Swapping side chains on a nanobody against a Gemmata phage tail assembly chaperone

The starting design was a nanobody that sat across several helices of its target, a phage tail assembly chaperone from Gemmata, and reached the neighbouring loops.

Target sequence (possibly one domain of the protein): MTKEDLIAALKKKPITVTVGDVEVFVKPLTVAEKEKFAAWRKDNPGPIGVVGRLLAASLCDESGALLFAGPEEVADLDGALAEQVWDRVIEISGMGADPKKASSPSGQA

Starting nanobody: QVQLQESGGGLVQAGGSLRLSCAASGSDGSILWMGWYRQAPGKQREFVAISDFVTPNYAGSVKGRFTISRDNAKNTVYLQMNSLEPEDTAVYYCNVFASFREYWGQGTQVTVSA

Residues are numbered sequentially along each chain, not by an antibody scheme. The binder's CDR1 lay against the target's L54, W86 and I90, CDR2 met its F37 and R41, and CDR3 covered its P47, V51 and E83. All structures and effects described here came from computer prediction, and none was measured. Each mutant was built on and compared with the best design so far, called the template. Swaps always name binder residues.

L32->F + V54->E + F100->M was predicted to strengthen binding greatly, and became the template. In CDR1, the leucine had touched the target's L54 and W86; the larger ring kept both and added F37, V50, I90 and M95, plausibly filling a hydrophobic hollow. The binder's E54 retained only target A38, while its M100 kept the old partners. The binder's R101 also gained a salt bridge to target E83. No single swap could be credited.

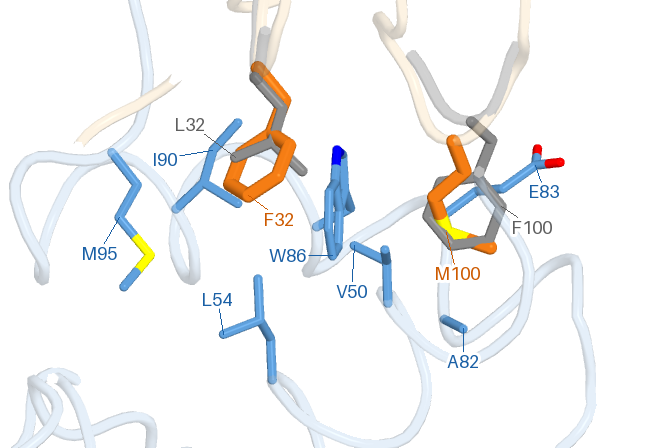
L32->F and F100->M, with old side chains gray, new ones orange and target residues blue, including L54, E83, W86 and I90. Dashes in these pictures mark polar contacts in a single prediction; the discussion ignores those that don't recur across predictions.

F53->V in CDR2 was predicted to weaken binding. The phenylalanine had spanned the target's K34, F37, A38 and M95, whereas valine touched only F37. It was probably too short to bridge the helix and the loop. The template stayed.

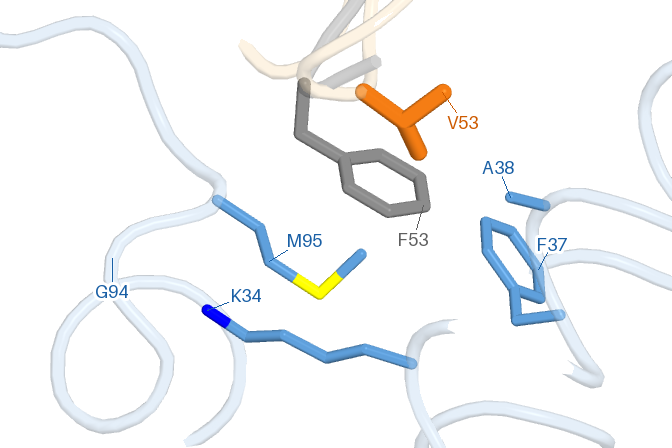
F53->V beside target K34, F37, A38 and M95.

For S27->W + W33->F + R101->N, the prediction was much weaker binding, with no reliable placement on the target. In the template, W33 had rested against the target's R41, G46, P47 and V50, R101 had paired with target E83, and S27 had grazed target P99. A smaller ring, a lost charge or added bulk could each have been responsible.

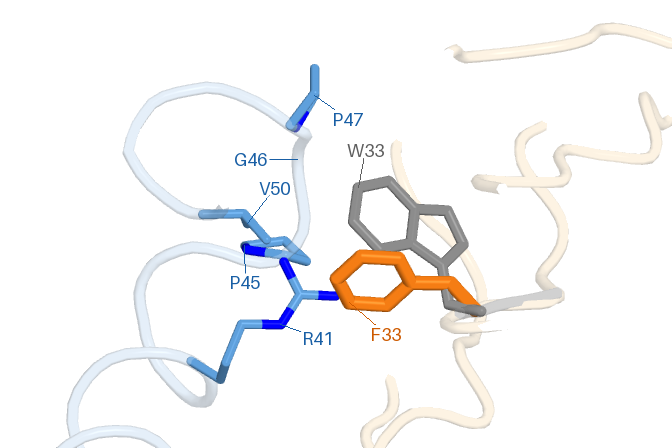
W33->F, overlaid on the template's pose, near target R41, G46, P47 and V50.

D28->S + S30->L was predicted to strengthen binding, and both CDR1 swaps were carried forward. Leucine gave up the serine's hydrogen bond to target E91, but kept the backbone hydrogen bond to D87 and extended its packing to the target's D87, A97 and D98. Position 28 went from no steady contact to brushing target P99 and K100. Broader packing may have helped, as may removing a negative charge near an acidic surface.

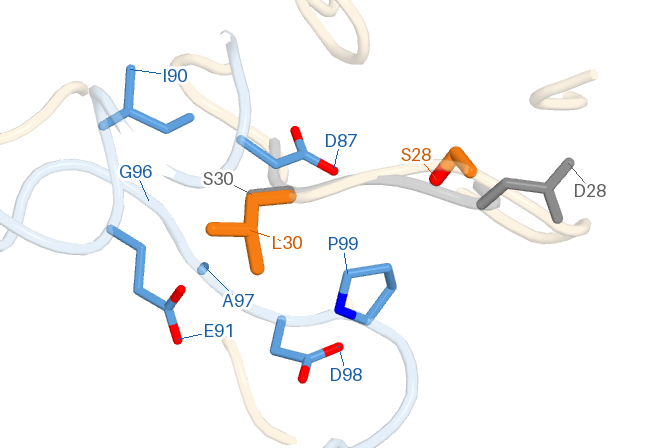
S30->L and D28->S among target D87, I90, E91, A97 and P99.

T55->S left predicted binding about the same, and was not kept. This CDR2 threonine had only skimmed the target's K42, and serine made no steady contact, so little seemed to be at stake.

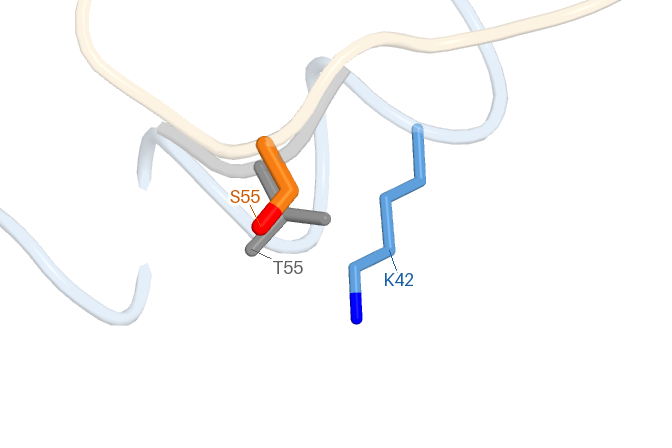
T55->S near target K42.

Binding was predicted to weaken sharply with D52->L + S99->R. The CDR2 aspartate had formed a salt bridge with target R41; leucine could not, and leaned on target F37 instead. Position 99 in CDR3 hardly touched target W86 before or after. The binder shifted, and its L30 lost the backbone bond to target D87. The missing charge pair was a likely cause, though the new arginine could have contributed.

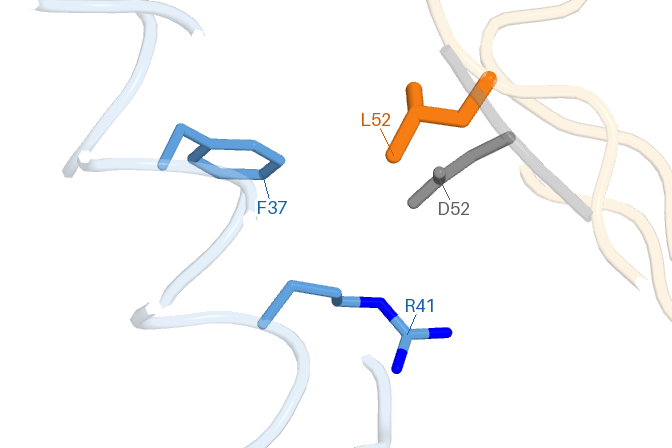
D52->L with target F37 and R41.

F53->D was predicted to weaken binding greatly. Aspartate kept target M95 and formed a hydrogen bond to the backbone of G96, but let go of K34, F37 and A38. The binder's F32 also lost target F37. A new hydrogen bond apparently could not pay for putting a charge where a ring had packed.

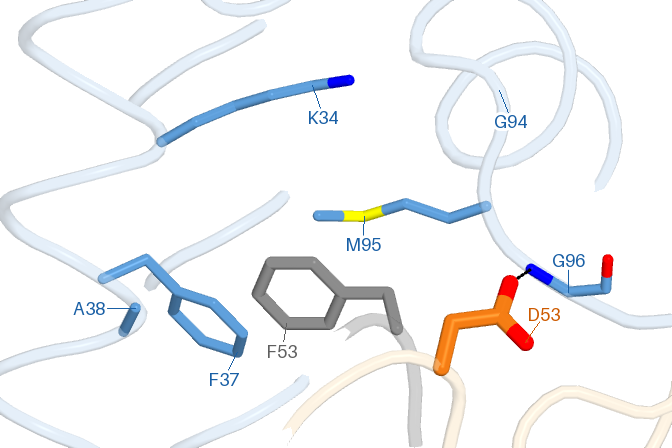
F53->D among target F37, A38, M95 and G96.

With L30->P, the model predicted weaker binding. Proline still lay against the target's D87, I90, E91 and G96, but no longer reached A97 or D98. It also lost the backbone hydrogen bond to D87, as expected of a residue with no amide hydrogen to donate.

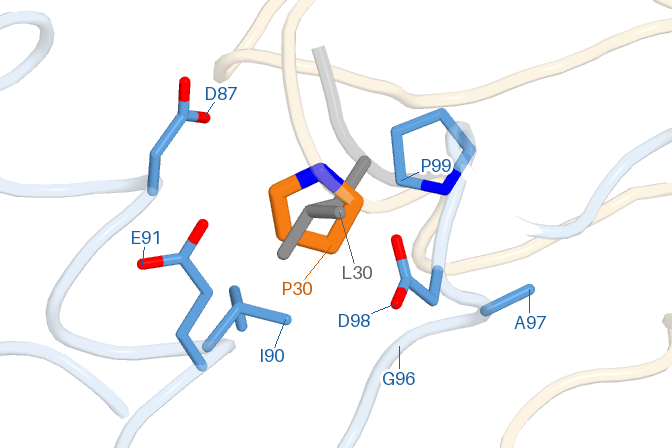
L30->P beside target D87, I90, E91 and A97.

F97->L in CDR3 was predicted to weaken binding by a large margin. The ring had touched the target's P47, V51 and W86, while leucine held only W86. The binder's F32 and F53 lost contacts too, suggesting that the ring helped seat the whole interface.

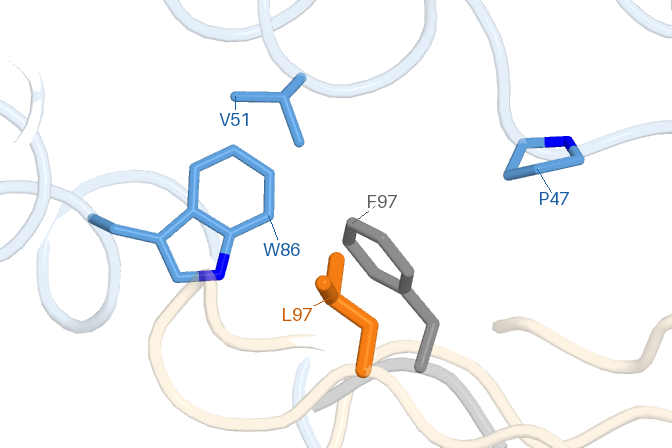
F97->L with target P47, V51 and W86.

R101->K made no appreciable difference to predicted binding, and the template kept its arginine. The salt bridge to target E83 dwindled to a glancing contact, which suggested that this CDR3 pairing contributed little, or that a nearby positive charge sufficed.

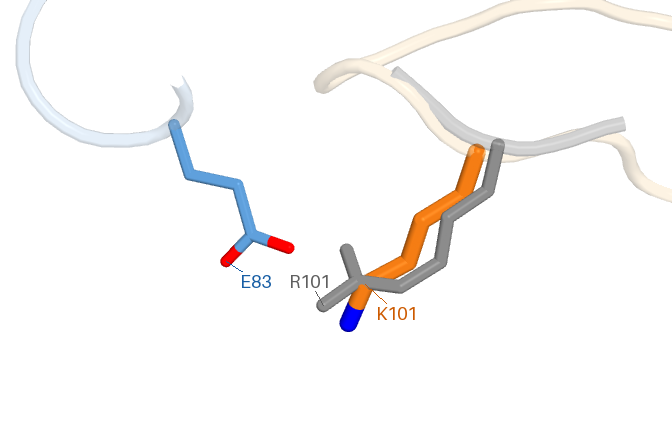
R101->K next to target E83.

Much weaker binding was predicted for F53->L + F97->M. Leucine kept the target's F37 and A38 but lost K34 and M95, and methionine kept W86 but lost P47 and V51. Both replacements were hydrophobic, yet neither matched a ring's reach. Their shares of the loss could not be separated.

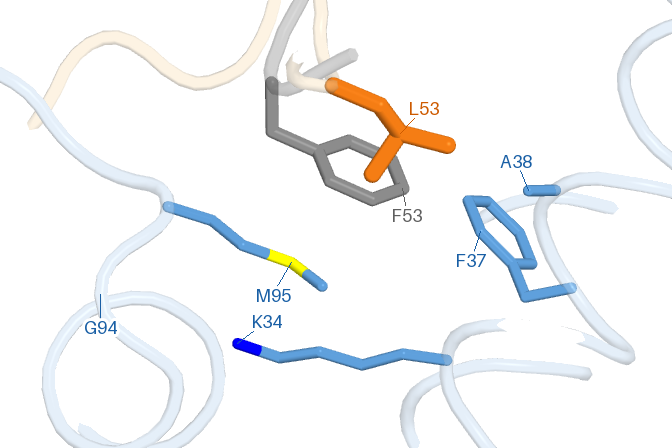
F53->L near target K34, F37, A38 and M95.

F32->I was predicted to weaken binding drastically, and the model could not place the mutant with confidence. The ring had lain amid the target's F37, V50, L54, W86, I90 and M95. Since the starting design had docked with leucine here, size may not have been the whole story: isoleucine branches close to the backbone and may have fitted poorly.

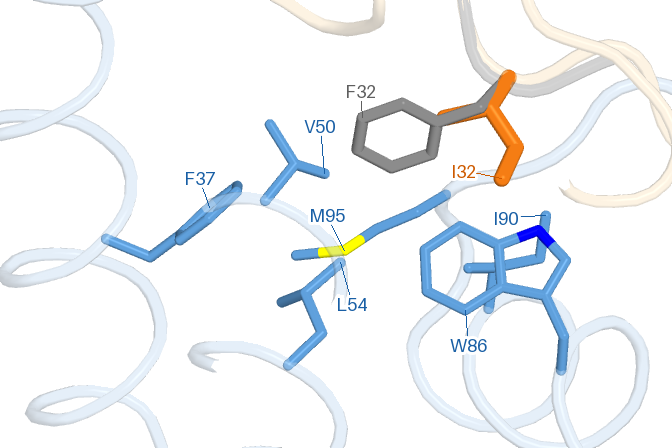
F32->I, overlaid on the template's pose, among target F37, L54, W86, I90 and M95.

L30->F + F32->M was also predicted to weaken binding greatly, again without a dependable pose. The mutant put a bulkier residue where leucine had fitted along the target's I90 and E91, and a flexible chain where the ring had met W86 and M95. There were no trustworthy new contacts to show which mattered.

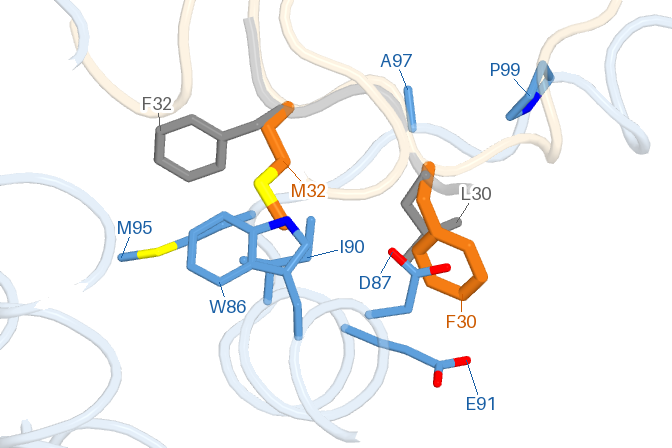
L30->F and F32->M, overlaid on the template's pose, near target W86, D87, I90 and M95.

I31->E + M100->V brought a steep predicted weakening, and its placement was uncertain. In CDR1, I31 had made a backbone-to-backbone hydrogen bond with target A97 and packed against P99. In CDR3, M100 had reached the target's V51, A82, E83 and W86. Glutamate may have been repelled by the target's nearby D98, or valine may have been too short.

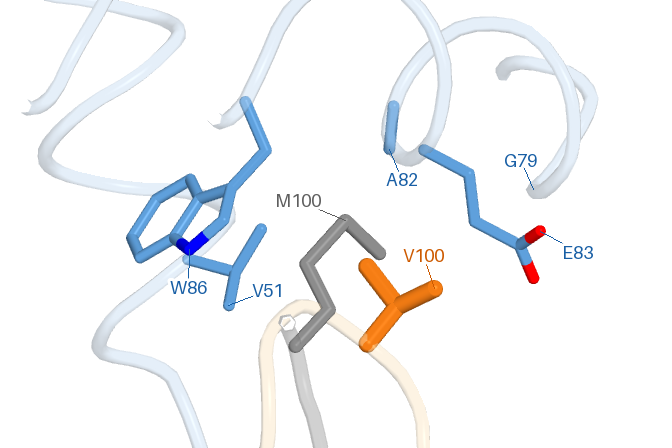
M100->V beside target V51, A82, E83 and W86.

L30->P + F53->A was predicted to weaken binding severely. Proline again lost the backbone bond to target D87, and alanine retained only target M95. Because proline alone had cost less, removing the ring probably added to the damage.

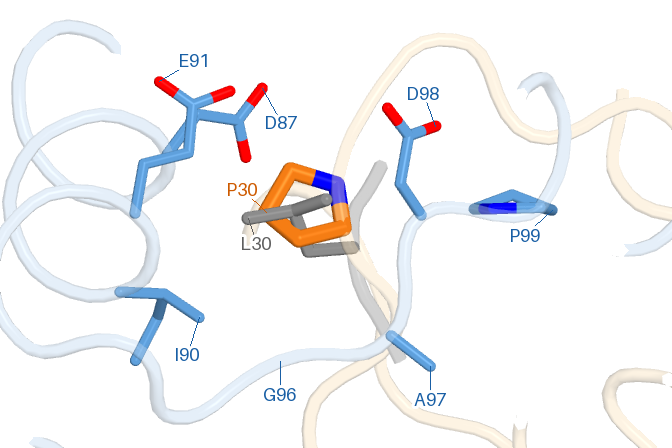
L30->P with target D87, I90, E91 and G96.

For L30->Y + F32->S + F53->Y, predicted binding was far weaker. Serine replaced the ring's broad packing with a hydrogen bond to target W86. The binder's Y30 lacked the backbone bond to target D87, its Y53 traded target K34 and A38 for L54, and the pose moved. Emptying the hydrophobic hollow was a plausible cause, although neither tyrosine was tested alone.

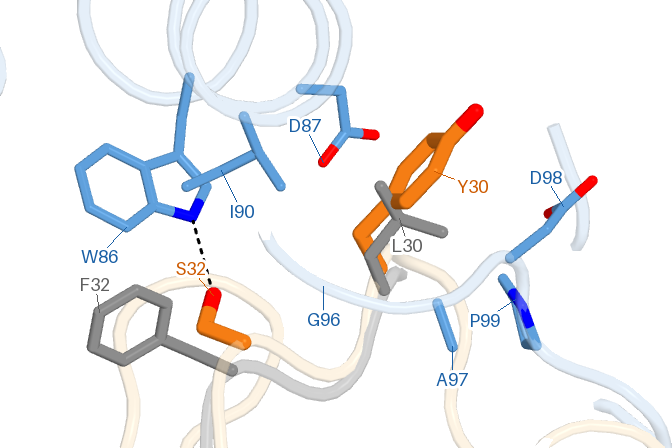
L30->Y and F32->S near target W86, D87, I90 and A97.

G29->L + F97->M was predicted to weaken binding substantially. Like the glycine, the CDR1 leucine only brushed the target. Methionine again lost the target's P47 and V51, and the binder's L30 lost its backbone bond to target D87. This fitted a need for the ring at 97, though replacing a flexible glycine might also have strained CDR1.

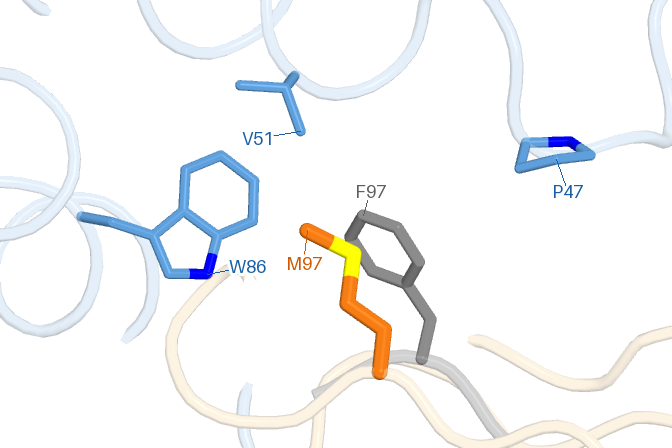
F97->M beside target P47, V51 and W86.

D52->E was predicted to strengthen binding, and became the template. Both acids formed a salt bridge with target R41. Elsewhere, the binder's S27 settled against target P99 and its F32 lost target V50. The longer side chain may have met the arginine more comfortably, but the contacts did not clearly explain the gain.

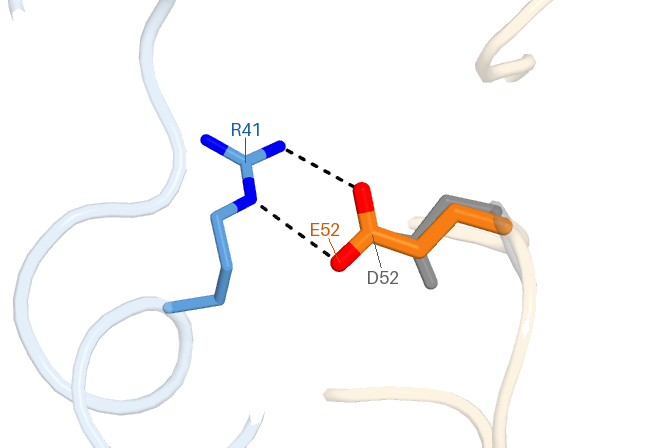
D52->E with target R41.

That mutant was the best design overall, carrying D28->S + S30->L + L32->F + D52->E + V54->E + F100->M. Its interface was modelled with confidence, and it was predicted to bind far more strongly than the start.

Final nanobody: QVQLQESGGGLVQAGGSLRLSCAASGSSGLIFWMGWYRQAPGKQREFVAISEFETPNYAGSVKGRFTISRDNAKNTVYLQMNSLEPEDTAVYYCNVFASMREYWGQGTQVTVSA

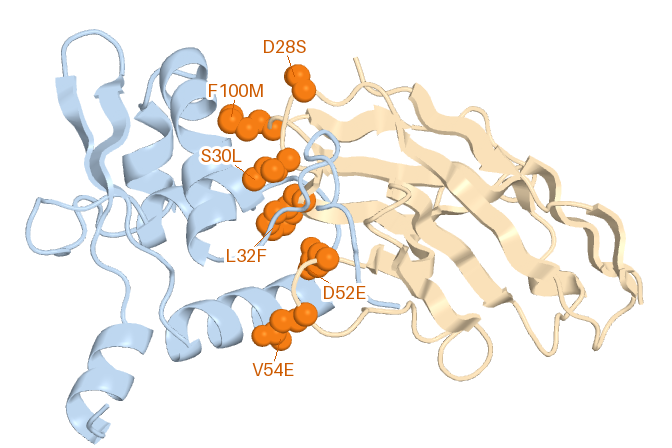
The whole final complex, with the target pale blue, the binder pale orange and side chains that differ from the start as orange spheres.

Against this target, the predictions favored phenylalanine at three binder positions: 32 among the target's F37, L54, W86, I90 and M95; 53 across its F37, A38 and M95; and 97 against its P47, V51 and W86. Around this hydrophobic core, they favored an acid at binder position 52 for target R41, glutamate over aspartate, and leucine at 30, with its backbone free to bond to target D87. The binder's I31, W33 and M100 also lay in the interface, but were only changed alongside other residues, so their needs were less certain. Positions 55 and 101 tolerated conservative swaps. The changes to avoid, by these predictions, were smaller or polar replacements for the three rings, proline at 30 and probably loss of the charge at 52. New hydrogen bonds did not make up for lost hydrophobic packing.